# A nanobody against the helices and sheet edge of KhpA

The binder covers a patch of KhpA, an RNA-binding protein from the Terrabacteria group, where the edge of a beta sheet runs beside short helices and the loop connecting them. All the structures here are predictions, and every outcome is computed from them rather than measured.

Target sequence: MKELVEYLAKSLVSQPDAVVVTEEQRGETRVYRVSVHPSDTGKVIGRHGRIAKAIRSVVSAAAHRENQQVVVDIEA

Starting nanobody: QVQLVESGGGLVQAGGSLRLSCAASGLTFSDYILGWFRQAPGKEREFVAAISLSGRTYYADSVKGRFTISRDNSKNTQYLQMNSLKPEDTAVYYCAASIFGGYGDDDGYAYWGQGTQVTVSS

Structure prediction before any mutation:
Amino acid sequence: MKELVEYLAKSLVSQPDAVVVTEEQRGETRVYRVSVHPSDTGKVIGRHGRIAKAIRSVVSAAAHRENQQVVVDIEA
Amino acid sequence: QVQLVESGGGLVQAGGSLRLSCAASGLTFSDYILGWFRQAPGKEREFVAAISLSGRTYYADSVKGRFTISRDNSKNTQYLQMNSLKPEDTAVYYCAASIFGGYGDDDGYAYWGQGTQVTVSS
């Protein structure tokens, strides 16, 4: 899961080496925090459909497989 | 059943202020990324504002400095404070909740309200 989120973020930004993904358990919710270079904020927070759809697919699959709520929170 | 209900819309003079509220039932807002979108007649629905789980806020360029998104988890409610309103802010405003980033992409929000009309007159 974490690796897949990391792969998607890295493939869509200009500075993939600045991408950091961490995970944390918050009660019943698994949180993946994605950090990107400030110059790439628009590439992960934009209205492009492809980025949102890819991340949504990953998060939906994780929630289903783990029978657990999963959230992806993106920081820039 | 999940229900998001917007309130606080109405008619307001240019330069005025309005506060929208969005109350949820059937889900706990503290576990979600929250957002506001708007759609004017004849235009595509557009991103207005979002607030992350950590409390970081994001705004469309057209509303930065005038609008403020916030949440009150104890009331399971989110808010959009709209100041210095302009006629071009006239739209139906929708609240929404998501489990992922991509705050400006409406395709990523799983839950939506029915919308509340905001009309700004000159």

Numbering is sequential along each chain and follows no antibody scheme. Each trial edits the incumbent, the best binder so far, and is compared with it.

## CDR2 and CDR3 along the sheet edge

Trial 1 changes isoleucine 99 to valine and glycine 104 to aspartate, both in CDR3. Ile99 lies against target Val71 and pairs its backbone with Val72, while Gly104 grazes target Ile45, Gly46 and Arg47. The calculation disfavors the pair. No reliable binding pose emerges, so neither edit can be singled out.

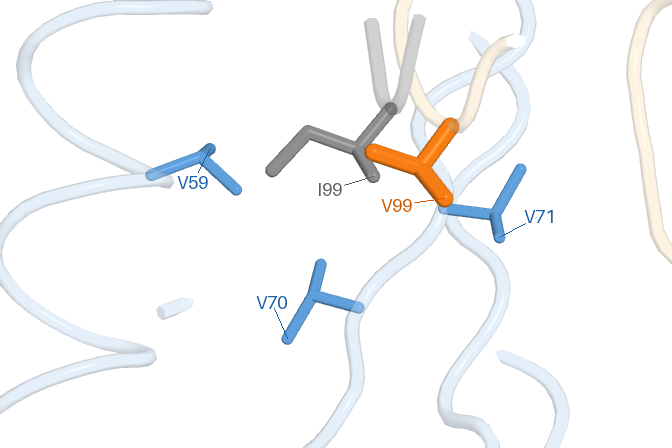
Isoleucine 99 to valine near target Val59, Val70 and Val71, with the old side chain gray, the new one orange and target residues blue. Throughout, dashed lines are the polar contacts of just the one model drawn; only those that persist from model to model count as bonds in the text.

Trial 2 takes arginine 56 to serine in CDR2 and glycine 102 to leucine in CDR3. The arginine rests on target Glu75 and hydrogen-bonds to the Ala76 backbone; the glycine only brushes target Val44 and Ile45. This variant is favored and becomes the incumbent.

Ser56 hydrogen-bonds to target Glu75, and Leu102 reaches target Leu12, His48 and Ala52, although the salt bridge from binder Glu44 to target Arg47 disappears. Filling a largely hydrophobic hollow plausibly helps, but the serine may contribute too.

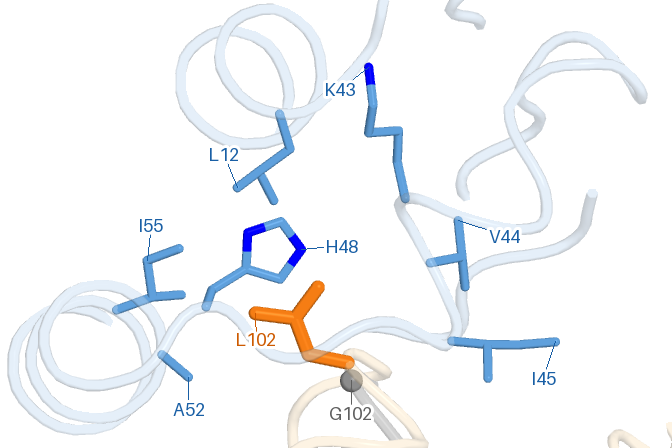
Glycine 102 to leucine among target Leu12, Val44, His48, Ala52 and Ile55.

Trial 3 changes serine 54 to arginine. This CDR2 serine hydrogen-bonds to target Glu75 and, through its backbone, to Asp73. The calculation is about indifferent, and the incumbent stays. Arg54 forms salt bridges with both acids but also approaches target Arg33, whose like charge may cancel the gain.

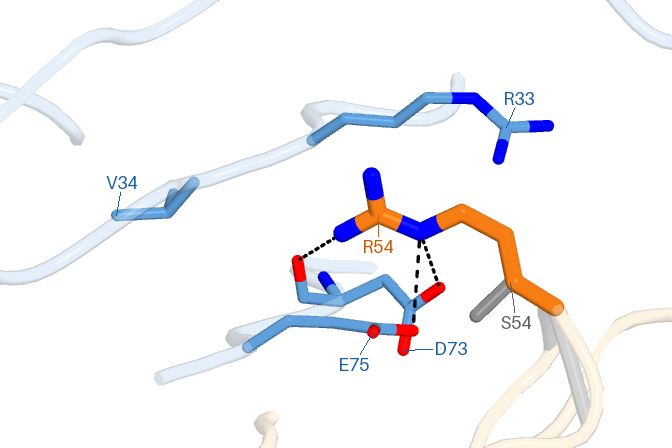
Serine 54 to arginine beside target Arg33, Asp73 and Glu75.

Trial 4 combines serine 52 to glycine with glycine 104 to alanine. Ser52 hydrogen-bonds to target Glu75, and Gly104 makes a backbone hydrogen bond with target Ile45. Together they are disfavored.

Ala104 keeps that backbone bond and adds packing on target Ile45 and Gly46, but binder positions 52 and 56 both lose their bonds to Glu75. That loss is a plausible cause, though the alanine could also strain CDR3.

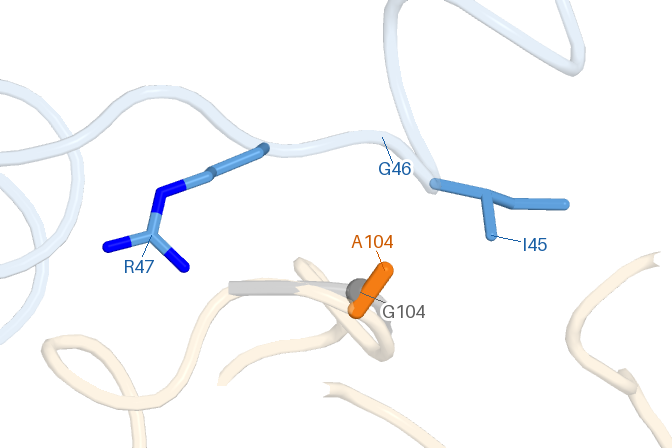
Glycine 104 to alanine next to target Ile45, Gly46 and Arg47.

Trial 5 tests isoleucine 99 to threonine alone. In the incumbent, Ile99 touches target Ser60 and Val71 and pairs with the Val72 backbone. The calculation favors threonine, which is carried forward.

Thr99 retains the Val71 contact and the backbone pairing. Some packing elsewhere goes, but Asp31 and Tyr32 of CDR1 gain hydrogen bonds to target Gln69. A small, polar, branched side chain may suit the strand while letting CDR1 settle closer.

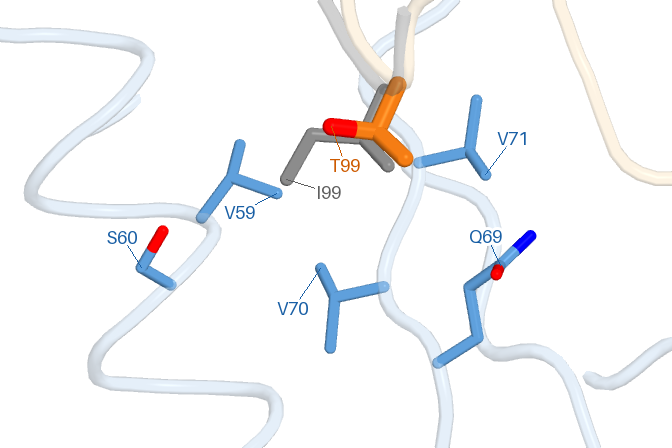
Isoleucine 99 to threonine near target Ser60, Gln69 and Val71.

## The helical face and the end of the strand

Trial 6 pairs serine 52 to asparagine with phenylalanine 100 to tyrosine. Ser52 bonds to target Glu75, while Phe100 sits against target Ala52, Ile55, Arg56 and Val72. The combination is favored by the calculation, and both edits join the incumbent.

Asn52 keeps the Glu75 bond, lies against target Asp73 and adds a hydrogen bond to the Ile74 backbone. Tyr100 stays on target Ile55 and Arg56 and now hydrogen-bonds to that arginine. Either added bond could explain the gain, which comes despite binder Asp105 losing contacts with the target's loop.

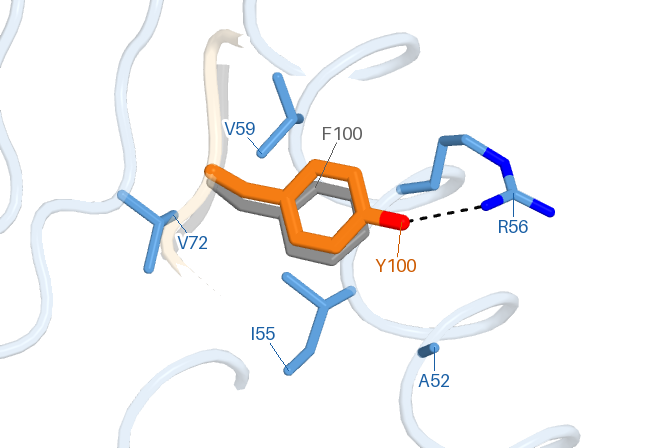
Phenylalanine 100 to tyrosine against target Ala52, Ile55, Arg56 and Val72.

Trial 7 changes asparagine 52 to isoleucine and tyrosine 103 to asparagine. Asn52 contacts target Asp73, Ile74 and Glu75. Tyr103 rests on target Val44, pairs with its backbone and hydrogen-bonds to the Ile74 backbone. The result is strongly disfavored, with no dependable pose. Isoleucine offers no side-chain hydrogen bonds and asparagine lacks tyrosine's reach, so either could be responsible.

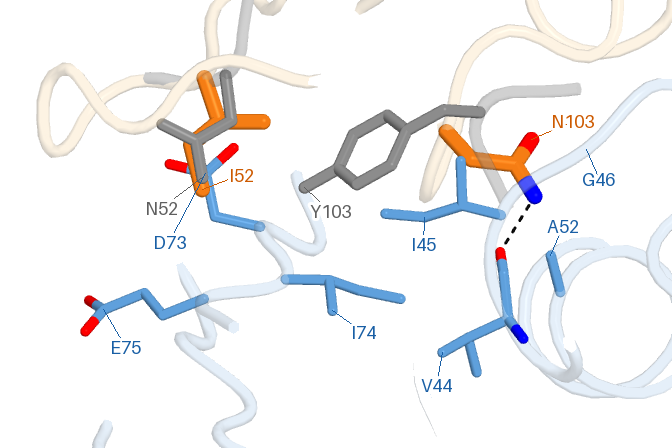
Tyrosine 103 to asparagine and asparagine 52 to isoleucine, with target Val44, Asp73, Ile74 and Glu75.

Trial 8 makes one edit, tyrosine 103 to serine, at the residue linking target Val44 and Ile74. The calculation comes down heavily against it and cannot place the binder with confidence. Serine keeps a hydroxyl, so the ring's bulk and length are probably what matter in spanning helix and strand.

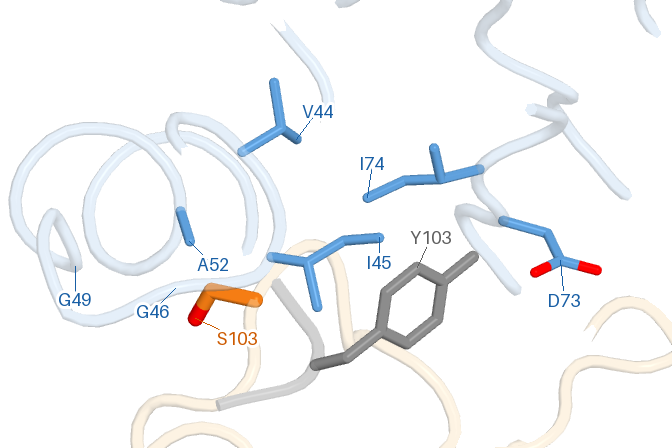
Tyrosine 103 to serine near target Val44, Ile45 and Ile74.

Trial 9 introduces leucine 53 to glutamine and aspartate 105 to histidine. Leu53 covers target Val31, Val71 and Asp73, with a backbone hydrogen bond to the last; Asp105 forms a salt bridge with target Arg56. These edits are strongly disfavored and leave the pose uncertain. One puts a polar group on hydrophobic sheet residues and the other removes a complementary charge, but their costs cannot be separated.

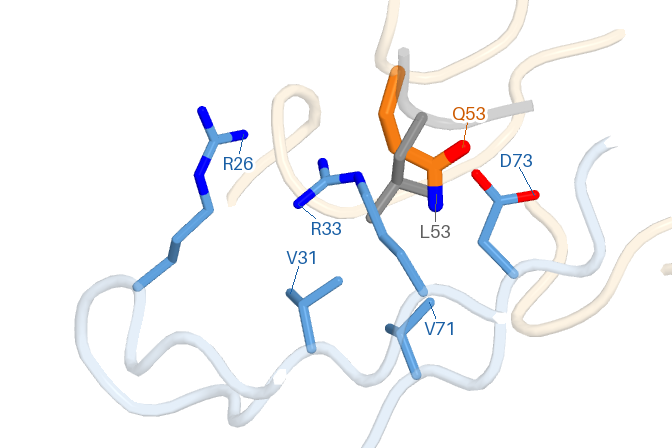
Leucine 53 to glutamine over target Val31, Val71 and Asp73.

## CDR3 between strand and helix

Trial 10 changes threonine 99 to glutamate and tyrosine 100 to leucine. Thr99 touches target Gln69 and Val71 and pairs with Val72; Tyr100 lies on target Ile55 and Arg56, hydrogen-bonding to the latter. By a wide margin, the calculation favors the incumbent.

Glu99 preserves the backbone pairing and Leu100 still contacts the helix, but the hydrogen bond to target Arg56 is gone. CDR1 loosens its hold on target Gln69, and binder Asn52 loses its bond to Ile74. These losses apparently outweigh a regained salt bridge between binder Glu44 and target Arg47.

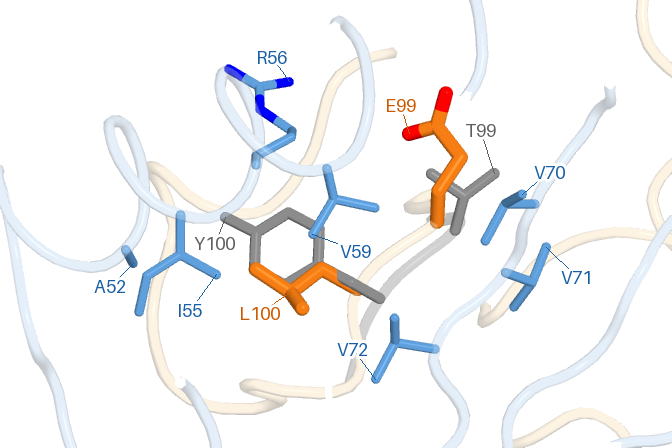
Tyrosine 100 to leucine and threonine 99 to glutamate, with target Ile55, Arg56, Val71 and Val72.

Trial 11 tries threonine 99 to leucine with glycine 108 to tyrosine. Thr99 sits along the target strand at Gln69, Val71 and Val72, and Gly108 just skims target Arg56. The variant is heavily disfavored, and its placement is unreliable. Both edits add bulk, so crowding at either site is possible.

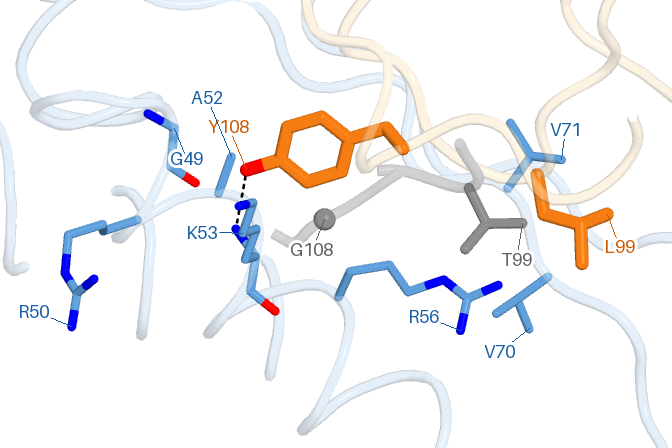
Threonine 99 to leucine and glycine 108 to tyrosine, with target Lys53, Arg56, Val70 and Val71.

Trial 12 takes leucine 102 to phenylalanine. The leucine nestles among target Leu12, Val44, Ala52 and Ile55. This edit is disfavored by the calculation. Phe102 keeps Leu12 and Ile55 but trades Val44 and Ala52 for His48 and Ile74. Both side chains are hydrophobic, which suggests that the hollow suits leucine's shape better than a flat ring.

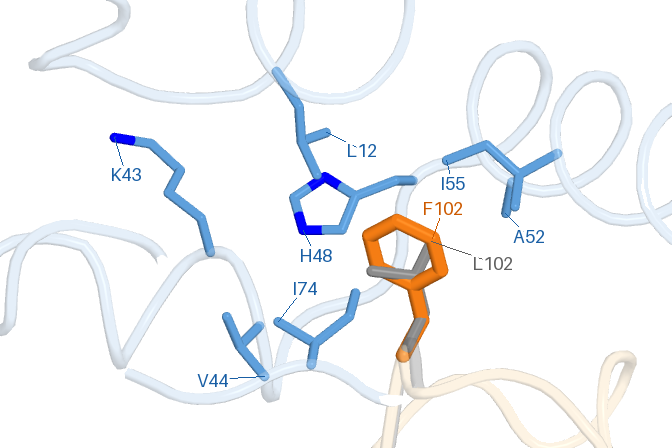
Leucine 102 to phenylalanine among target Leu12, Val44, His48, Ala52, Ile55 and Ile74.

Trial 13 joins threonine 99 to asparagine with glycine 104 to tyrosine. Thr99 contacts target Gln69, Val71 and Val72, while Gly104 pairs with the target Ile45 backbone. The calculation strongly disfavors them.

Asn99 still pairs with Val72 but leaves Gln69, and Tyr104 leans on Ile45 without the backbone bond. Binder Asp31 swaps its Gln69 bond for a salt bridge to target Arg26, and Asn52 lets go of Glu75. The new contacts seem poor substitutes for the hydrogen bonds lost, though blame cannot be assigned to one edit.

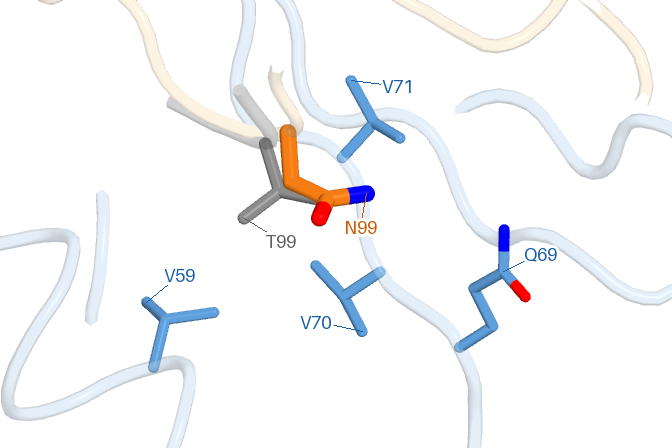
Threonine 99 to asparagine near target Gln69, Val70 and Val71.

## Across the three loops

Trial 14 changes isoleucine 33 to tyrosine in CDR1 and tyrosine 100 to aspartate in CDR3. Ile33 has only glancing contact with target Val71, Val72 and Asp73; Tyr100 engages target Ile55 and Arg56. The pair is sharply disfavored and yields no trustworthy pose. Aspartate could in principle pair with Arg56, but it cannot cover Ile55 as a ring does, and Tyr33 may crowd the strand.

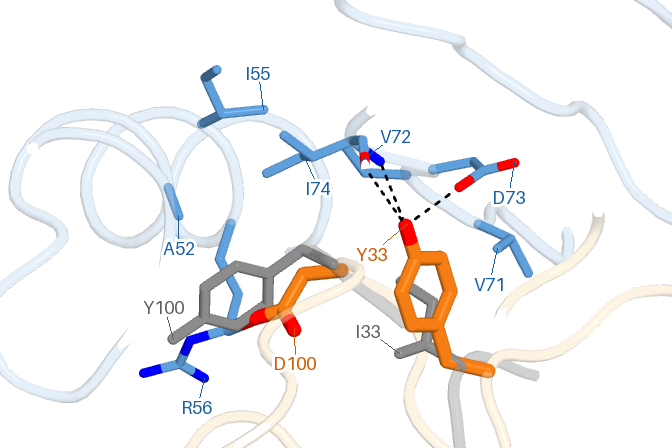
Tyrosine 100 to aspartate and isoleucine 33 to tyrosine, with target Ile55, Arg56, Val71 and Asp73.

Trial 15 changes tyrosine 58 to lysine. This CDR2 ring lies on target Thr41 and Ile45 and hydrogen-bonds to the Ala76 backbone. Lysine is strongly disfavored, and the binder's position becomes uncertain. A flexible, charged chain probably cannot replace both the flat packing surface and the well-placed hydroxyl.

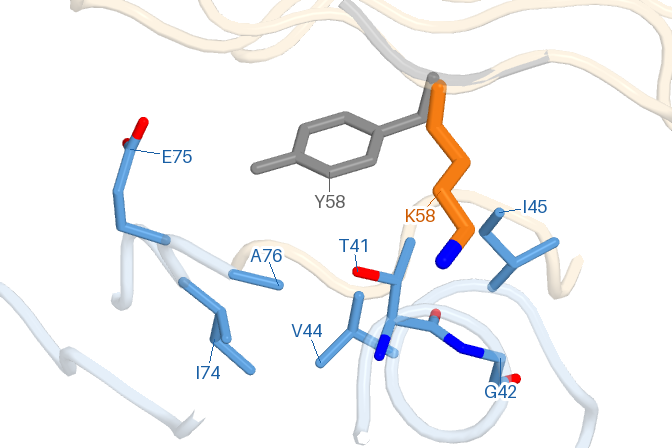
Tyrosine 58 to lysine, laid onto the earlier design's pose, near target Thr41, Ile45 and Ala76.

Trial 16 combines asparagine 52 to tyrosine with leucine 102 to arginine. Asn52 meets target Asp73, Ile74 and Glu75, and Leu102 fills the hollow by target Leu12 and Ile55. The calculation weighs heavily against this variant and finds no convincing pose. Burying a charge in that hollow is likely costly, and tyrosine may be too large at position 52; neither edit is tested alone.

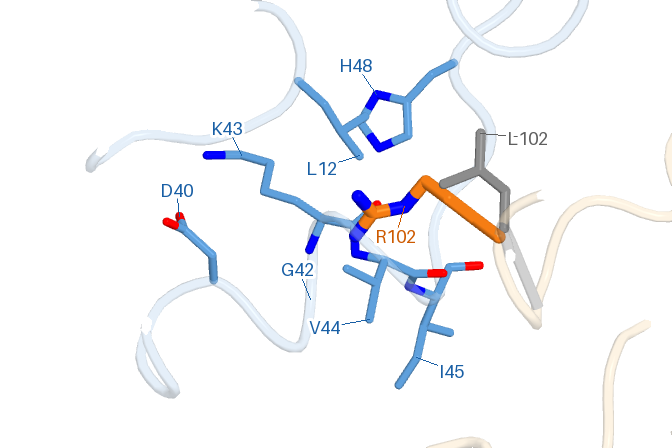
Leucine 102 to arginine, laid onto the earlier design's pose, near target Leu12, Val44 and His48.

Trial 17 changes tyrosine 32 to aspartate. The CDR1 tyrosine both leans on and hydrogen-bonds to target Gln69. The edit is strongly disfavored, with no reliable pose. Aspartate is probably too short to reproduce these contacts, and the ring may also support the binder's own loops.

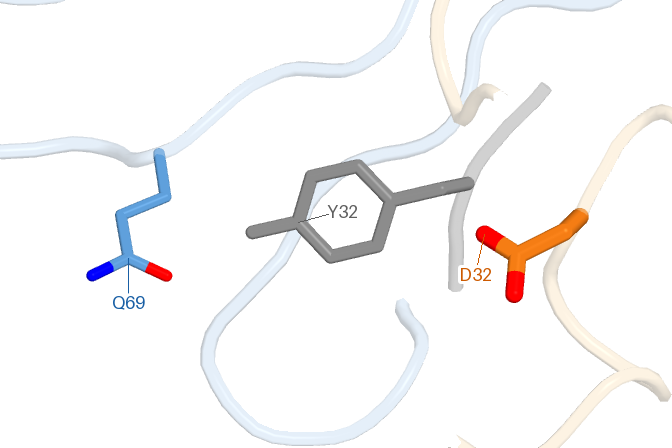
Tyrosine 32 to aspartate beside target Gln69.

## What the KhpA surface asks of a binder

The best design is the incumbent from trial 6, carrying Asn52, Ser56, Thr99, Tyr100 and Leu102. The calculation favors it far above the starting nanobody, and its predicted interface is confident.

Final sequence: QVQLVESGGGLVQAGGSLRLSCAASGLTFSDYILGWFRQAPGKEREFVAAINLSGSTYYADSVKGRFTISRDNSKNTQYLQMNSLKPEDTAVYYCAASTYGLYGDDDGYAYWGQGTQVTVSS

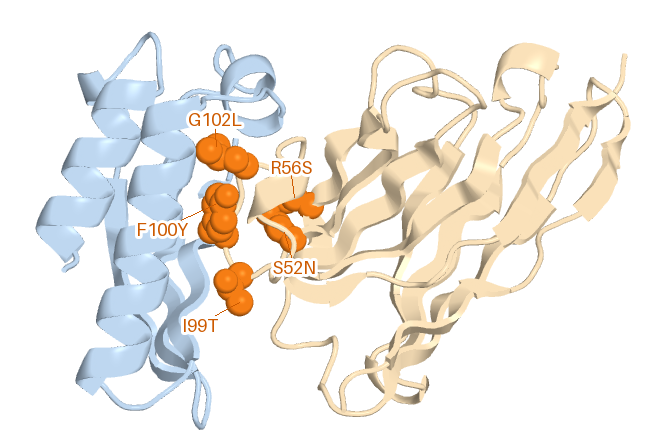
The whole final complex, with the target pale blue, the binder pale orange and the side chains that differ from the start as orange spheres.

The predictions favor a CDR3 that pairs its backbone with target Val72 through positions 99 and 101, and with Val44 and Ile45 through 103 and 104. Small, polar threonine suits position 99, and leucine suits the hydrophobic hollow at 102. Tyrosines at 32, 58, 100 and 103 combine packing with hydrogen bonds, and single edits support their importance at all but 100.

In CDR2, the models favor compact polar residues at 52, 54 and 56 facing target Asp73 and Glu75, with Leu53 over the sheet's valines. Binder Asp105 and Asp106 complement target Arg56 and Arg47.

The predictions argue against replacing those tyrosines with short or charged residues, and against a phenyl ring at 102. Charge at 102 and any side chain at 104 also look risky, though that evidence comes only from paired edits. Extra salt bridges bring no predicted benefit at 54, where a like charge sits nearby.